Tuning a nanobody against the Xre regulator

A valine sits in a short loop between two helices of Xre, a helix-turn-helix transcriptional regulator from Bacillota. With a glycine on one side, an arginine on the other and charged residues on the neighbouring helices, it is a small greasy spot in polar surroundings. Here a nanobody aimed at this site is changed one mutation at a time, and each design is compared with the parent sequence, meaning the best one so far. Nothing is tested in the lab: all structures and effects on binding are computed.

The target sequence is: MENVIIAKRLVELRGVRTQKEVAESLGISISALSMYEIGQRIPRDEVKIKIAKYYGKSVQDIFFKQ

The starting nanobody is: QVQLVETGGGLVQAGGSLRLSCVASGGKVSNMHMGWFRQAPGKERDFVAGIHKYTGSTYYQDSVKGRFTISRDNAKNTVYLQMNSLKPEDTAVYYCKARWLSYDDDGKEYYVWGRGTLVTVSS

Residues are numbered sequentially along each chain, without an antibody numbering scheme. In the starting model, the target's valine, Val16, is surrounded by the binder's His33, Phe37, Phe47, Tyr59 and Lys97. To either side, the binder's His33 and His52 hydrogen bond to the target's Glu12, and its Glu44 forms a salt bridge with the target's Lys20.

If the binder is given Y59W, in CDR2, it is predicted to bind less strongly. Its Tyr59 hydrogen bonds to the backbone of the target's Val16 and lies against Val16 and Arg17. Tryptophan is aromatic too, but it is larger and lacks the hydroxyl, which may spoil that fit. The model cannot place this design reliably, so its new contacts are unknown.

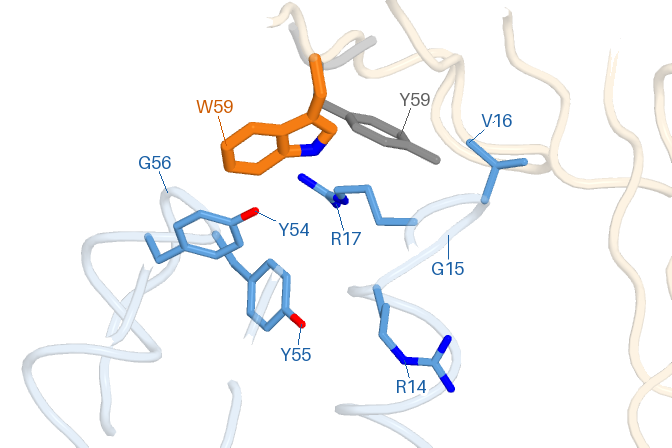
Y59W near the target's Gly15, Val16 and Arg17, with the old side chain in gray, the new one in orange and target residues in blue. In every panel, a dashed line is a polar contact in that particular model; a bond that most other predictions lack is treated as absent in the text.

Predicted binding after Y59Q is far worse than that of the parent sequence. Glutamine can donate a hydrogen bond, but it has no ring to lay against the target's Val16 and Arg17, and again no trustworthy pose emerges. Together, the two replacements suggest that this spot needs tyrosine's particular pairing of ring and hydroxyl.

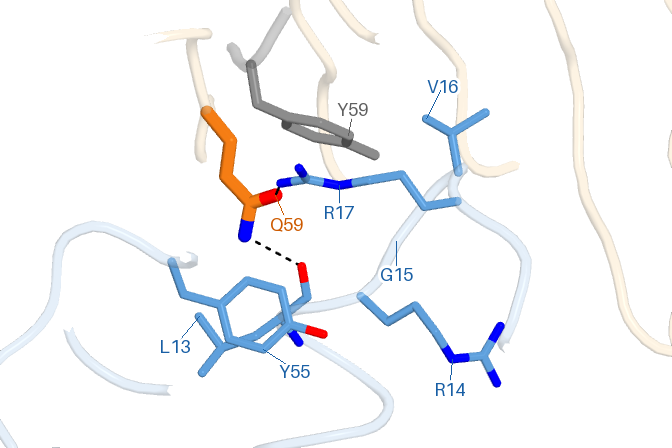
Y59Q beside the target's Arg14, Gly15, Val16 and Arg17.

The G50Y design is one to drop, with much weaker predicted binding. The binder's Gly50, in CDR2, only grazes the target's Val16, which can look like a gap waiting to be filled. With tyrosine there, however, the binder's position becomes uncertain. The ring may take up room that the target's loop needs.

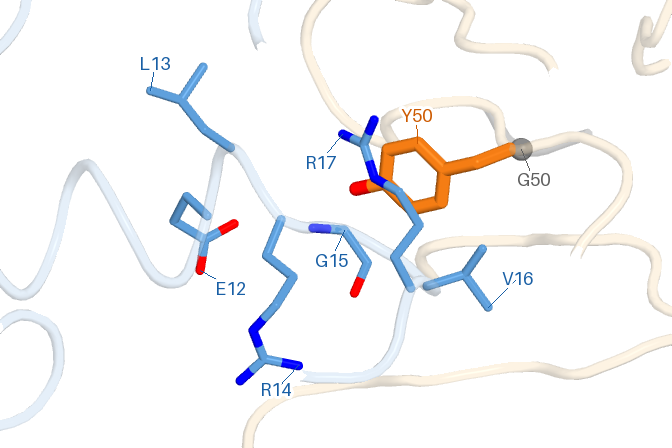
G50Y laid onto the earlier design's pose, with target residues Glu12 to Arg17.

Owing to G50M, the modelled complex weakens sharply. Methionine is slimmer and more flexible than tyrosine, and is normally a good partner for valine, yet it too leaves the pose unresolved. Glycine's lack of a side chain is probably useful this close to the target's Val16, although only large replacements are tried.

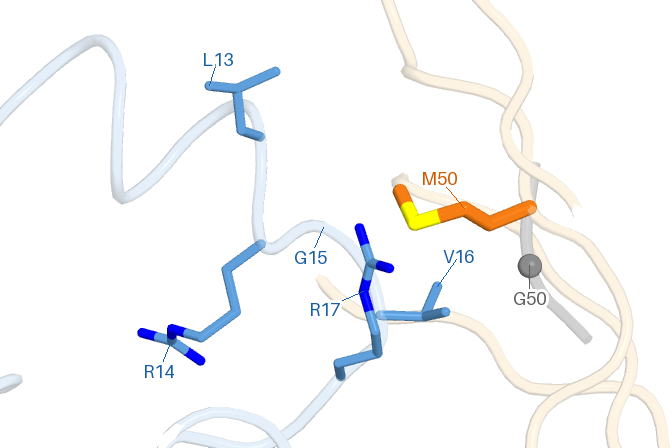
G50M next to target residues Leu13 to Arg17.

If you make Y111D, in CDR3, predicted binding goes up. Neither the binder's old tyrosine nor its new aspartate keeps a steady contact with the target, so the contacts do not explain the gain. An extra negative charge might suit a site carrying Arg14, Arg17 and Lys20, but that is a guess. Asp111 is carried forward in the parent sequence.

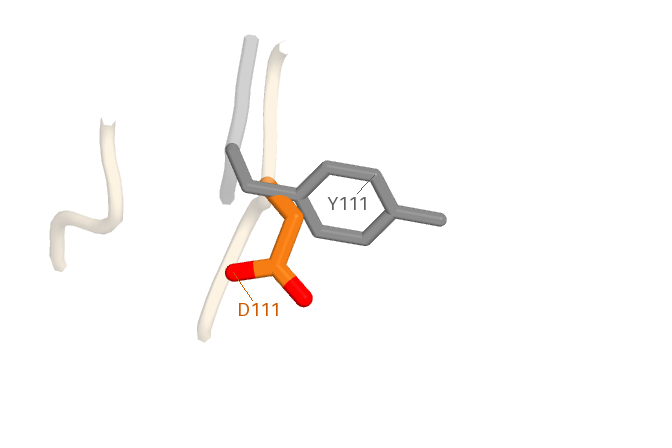
Y111D, with no target residue close enough to be drawn.

If Y59W is made again, now alongside Asp111, the binder is expected to hold the target far less strongly. The parent sequence still uses Tyr59 to hydrogen bond to the target's Val16 backbone and to cover Val16 and Arg17, while the tryptophan design again has no dependable pose. The preference for tyrosine holds in both backgrounds.

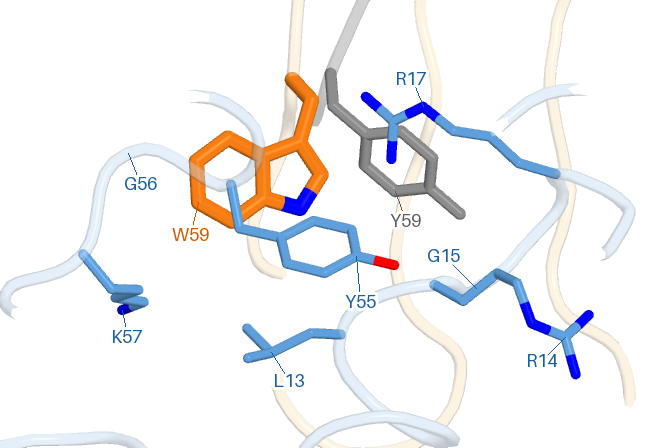
Y59W in the Asp111 background, near the target's Arg14, Gly15 and Arg17.

Computed binding after K97S, in CDR3, falls below that of the parent sequence. The binder's Lys97 does two jobs, resting against the target's Val16 and hydrogen bonding to its backbone. Serine is short and scarcely reaches the valine. The binder's Arg99 moves its backbone hydrogen bond from the target's Gly15 to Val16 and packs there, while its Leu101 meets the target's Val11, but these adjustments apparently do not make up for the lysine.

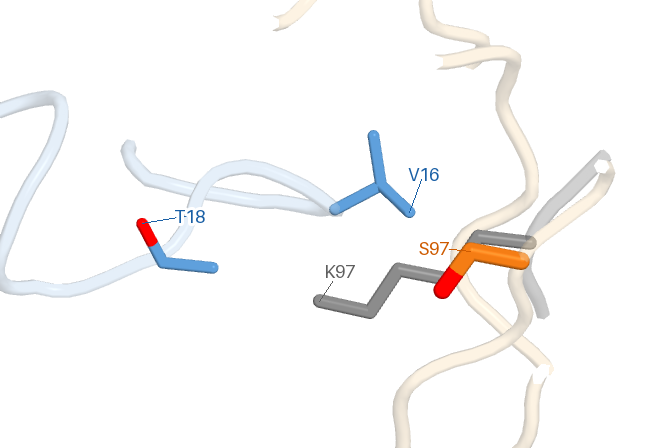
K97S with the target's Val16 and Thr18.

The H33Y design, changed in CDR1, is set aside with weaker predicted binding. Like the histidine, the tyrosine hydrogen bonds to the target's Glu12 and touches Gly15 and Val16. It also packs against Glu12, as does the binder's Tyr54. Across the interface, though, the salt bridge from the binder's Glu44 to the target's Lys20 disappears. The larger ring may nudge the binder enough to trade that charge pair for less useful packing.

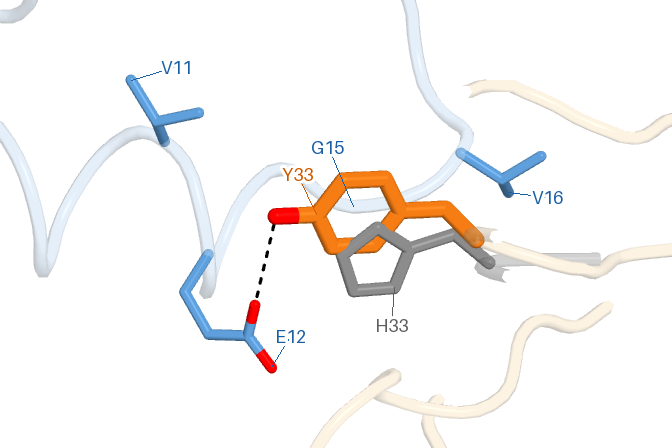
H33Y among the target's Val11, Glu12, Gly15 and Val16.

With H52L, in CDR2, the complex is predicted to weaken. The binder's His52 hydrogen bonds to the backbone of the target's Glu12, which a leucine side chain cannot do. The leucine settles against the target's Leu13 instead, and the binder's Tyr54 picks up packing and a backbone hydrogen bond with Glu12. Even so, a polar side chain seems better suited to the backbone at this end of the helix.

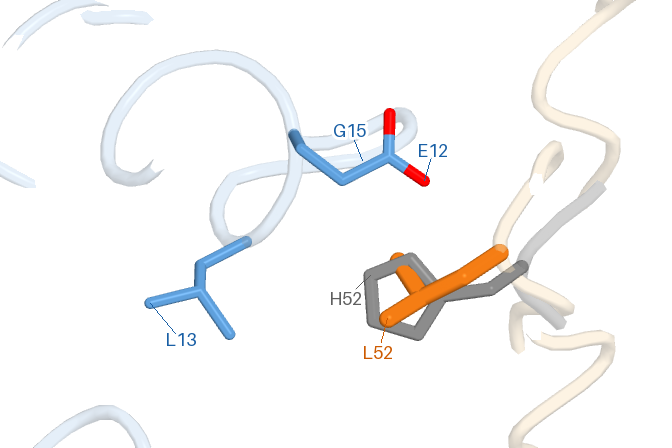
H52L beside the target's Glu12, Leu13 and Gly15.

If you make K53Y, at the next position in CDR2, predicted binding drops steeply. In the parent sequence, the binder's Lys53 forms a salt bridge with the target's Glu12. Tyrosine has no positive charge to offer the glutamate, a likely reason for the loss, though its pose is too uncertain to show what it does instead.

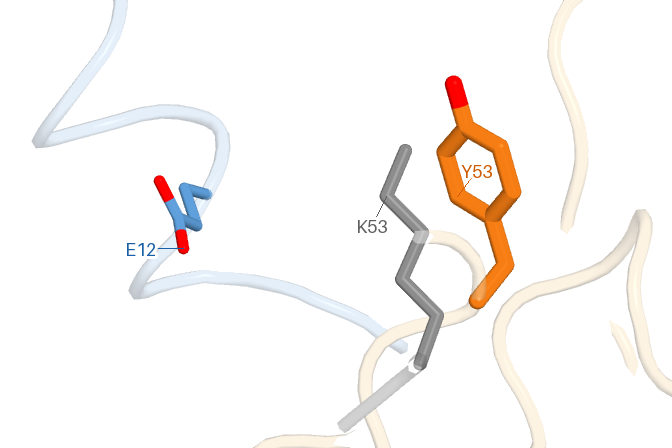
K53Y and the target's Glu12.

If the binder takes on R99K, in CDR3, it is expected to bind more strongly. Its Arg99 hydrogen bonds to the backbone of the target's Gly15 while sitting near another positive charge, the target's Arg14. Lysine keeps both the bond and the awkward neighbour, but also packs against Gly15, and the binder's Leu101 now reaches the target's Val11. The slimmer tip probably allows a closer fit. Lys99 joins Asp111 in the parent sequence.

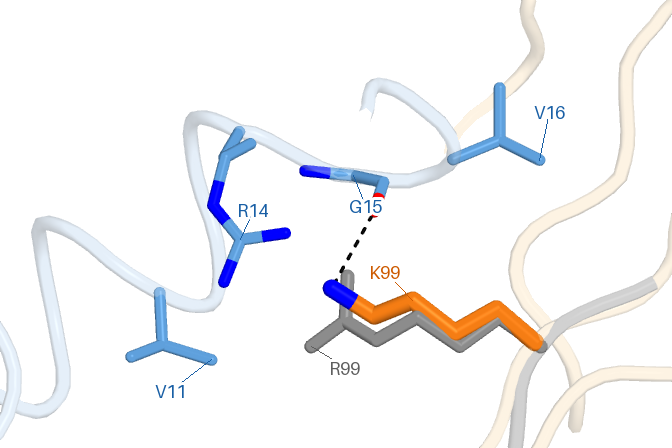
R99K with the target's Val11, Arg14, Gly15 and Val16.

Modelled binding after K97M is much poorer than that of the parent sequence. Methionine is nearly as long as lysine and still lies against the target's Val16, but the hydrogen bond to that residue's backbone is gone. The binder's His33 also loses touch with Val16, while its Phe37 and Glu109 gain contacts with the target's Thr18 and Val11, respectively. Taken with the serine result, this suggests that position 97 needs both reach and an amine at the tip.

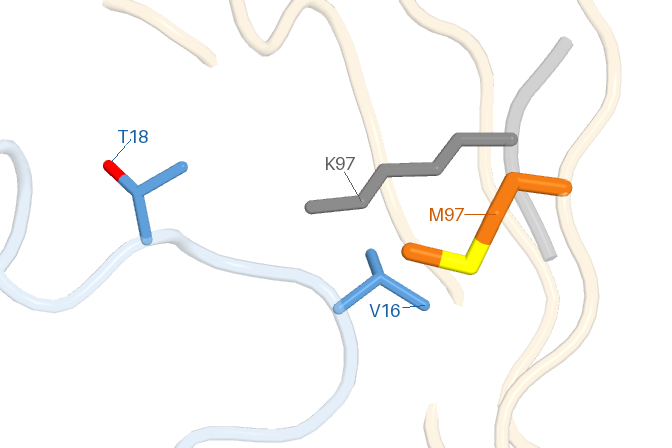
K97M with the target's Val16 and Thr18.

The K53R design is a keeper, with better predicted binding. The binder's arginine forms a salt bridge with the target's Glu12, just as the lysine does, so the contacts alone do not account for the difference. Arginine's flat, forked tip can meet a carboxylate with two hydrogen bonds, which may make the pairing firmer. The parent sequence now carries Arg53, Lys99 and Asp111.

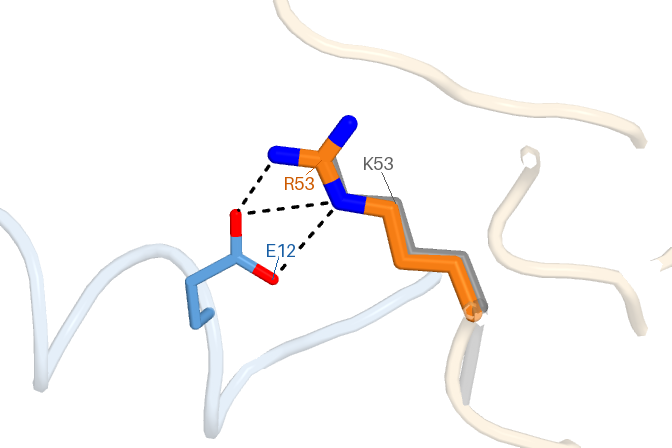
K53R and the target's Glu12.

Owing to K99V, the predicted complex becomes far weaker. Valine removes the like-charge pairing with the target's Arg14, but gives up the hydrogen bond to Gly15, and the binder shifts until the valine rests on the target's Val16 and Thr18. New contacts appear, including a salt bridge from the binder's Lys97 to the target's Glu21. Meanwhile the binder's His33, His52 and Glu44 lose their polar links to the target's Glu12, Leu13 and Lys20, respectively. A long hydrogen bond donor at position 99 seems to hold the pose in register, which would outweigh the nearby repulsion.

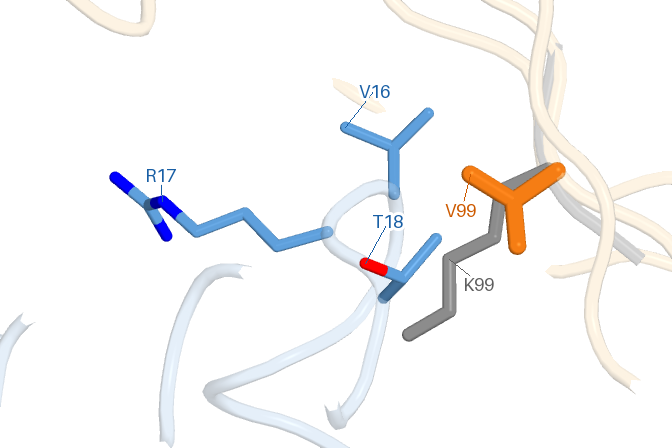
K99V, with the old binder laid onto the new pose, near the target's Val16, Arg17 and Thr18.

If you make D106P, in CDR3, predicted binding stays about where it is. Neither the binder's aspartate nor the proline has a lasting contact with the target. Proline removes a charge and restricts the backbone, but this part of the loop appears to tolerate both changes. The parent sequence keeps Asp106.

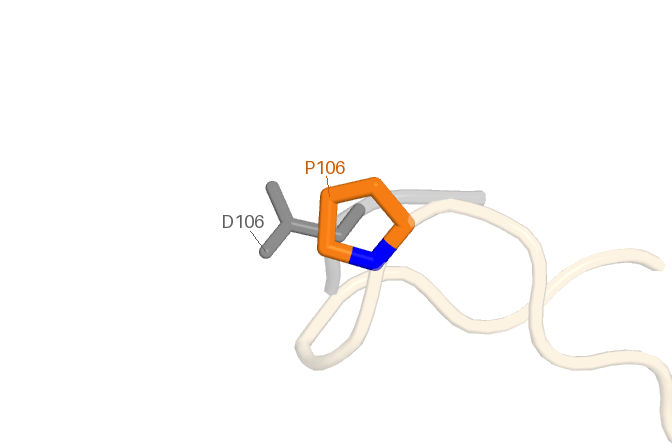
D106P, with no target residue close enough to be drawn.

If R53F is introduced, the binder is predicted to bind much less strongly. Phenylalanine cannot form arginine's salt bridge with the target's Glu12 and finds no steady contact of its own. The binder's His33 also loses its hydrogen bond to Glu12, although His52 now packs against that residue. With lysine and arginine both ahead of the aromatic replacements, positive charge looks like the requirement here.

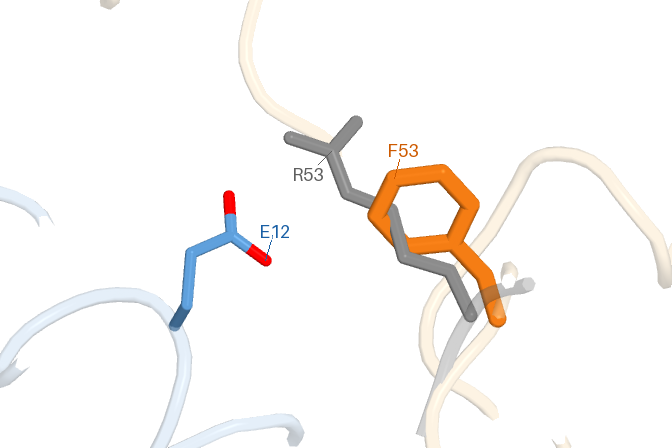
R53F and the target's Glu12.

Computed binding after G107N, in CDR3, is roughly level with that of the parent sequence. The binder's Gly107 has no regular contact with the target, and asparagine only brushes the target's Lys8. So light a touch at the rim seems to add little, and the mutation is not kept.

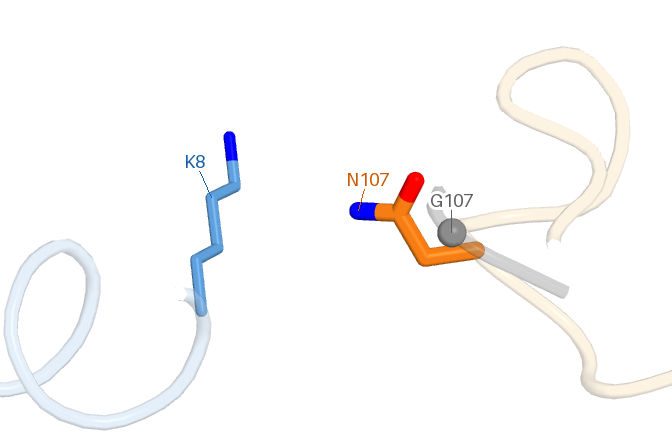
G107N near the target's Lys8.

The best design overall combines Y111D, R99K and K53R. Its predicted binding is far better than that of the starting nanobody, and its interface is modelled with confidence.

Its sequence is: QVQLVETGGGLVQAGGSLRLSCVASGGKVSNMHMGWFRQAPGKERDFVAGIHRYTGSTYYQDSVKGRFTISRDNAKNTVYLQMNSLKPEDTAVYYCKAKWLSYDDDGKEYDVWGRGTLVTVSS

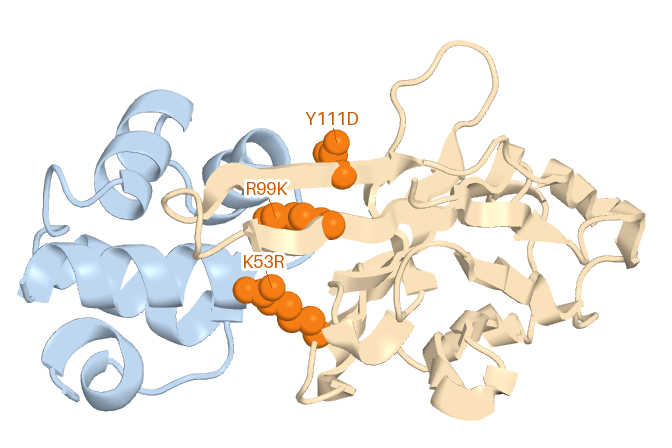
The whole final complex, with the target in pale blue, the binder in pale orange and the side chains that differ from the start as orange spheres.

For this target, the predictions favor a binder that encloses Val16 and hydrogen bonds to the backbone around it. On the binder, that means tyrosine at 59 and lysine at 97 for the Val16 backbone, lysine at 99 for the Gly15 backbone, and glycine at 50 to leave room. Phe37 and Phe47 complete the packing, though neither is varied here.

The target's Glu12 is the other focus. It is best served by a positive charge at binder position 53, preferably arginine, with histidine at 33 for its side chain and histidine at 52 for the backbone of Glu12 and Leu13. Around the edges of the final model, the binder's Glu44 and Glu109 pair with the target's Lys20 and Arg14, and its Leu101 rests on the target's Val11. Aspartate is favored over tyrosine at binder position 111 for reasons the contacts do not reveal, while the changes tried at 106 and 107 make little difference.

The predictions argue against bulk at 50, a larger ring at 33 or 59, an aromatic at 53, and swapping the hydrogen bond donors at 52, 97 or 99 for greasy side chains. Although the site centres on a valine, the designs that fare best keep their polar contacts with the loop and helix around it.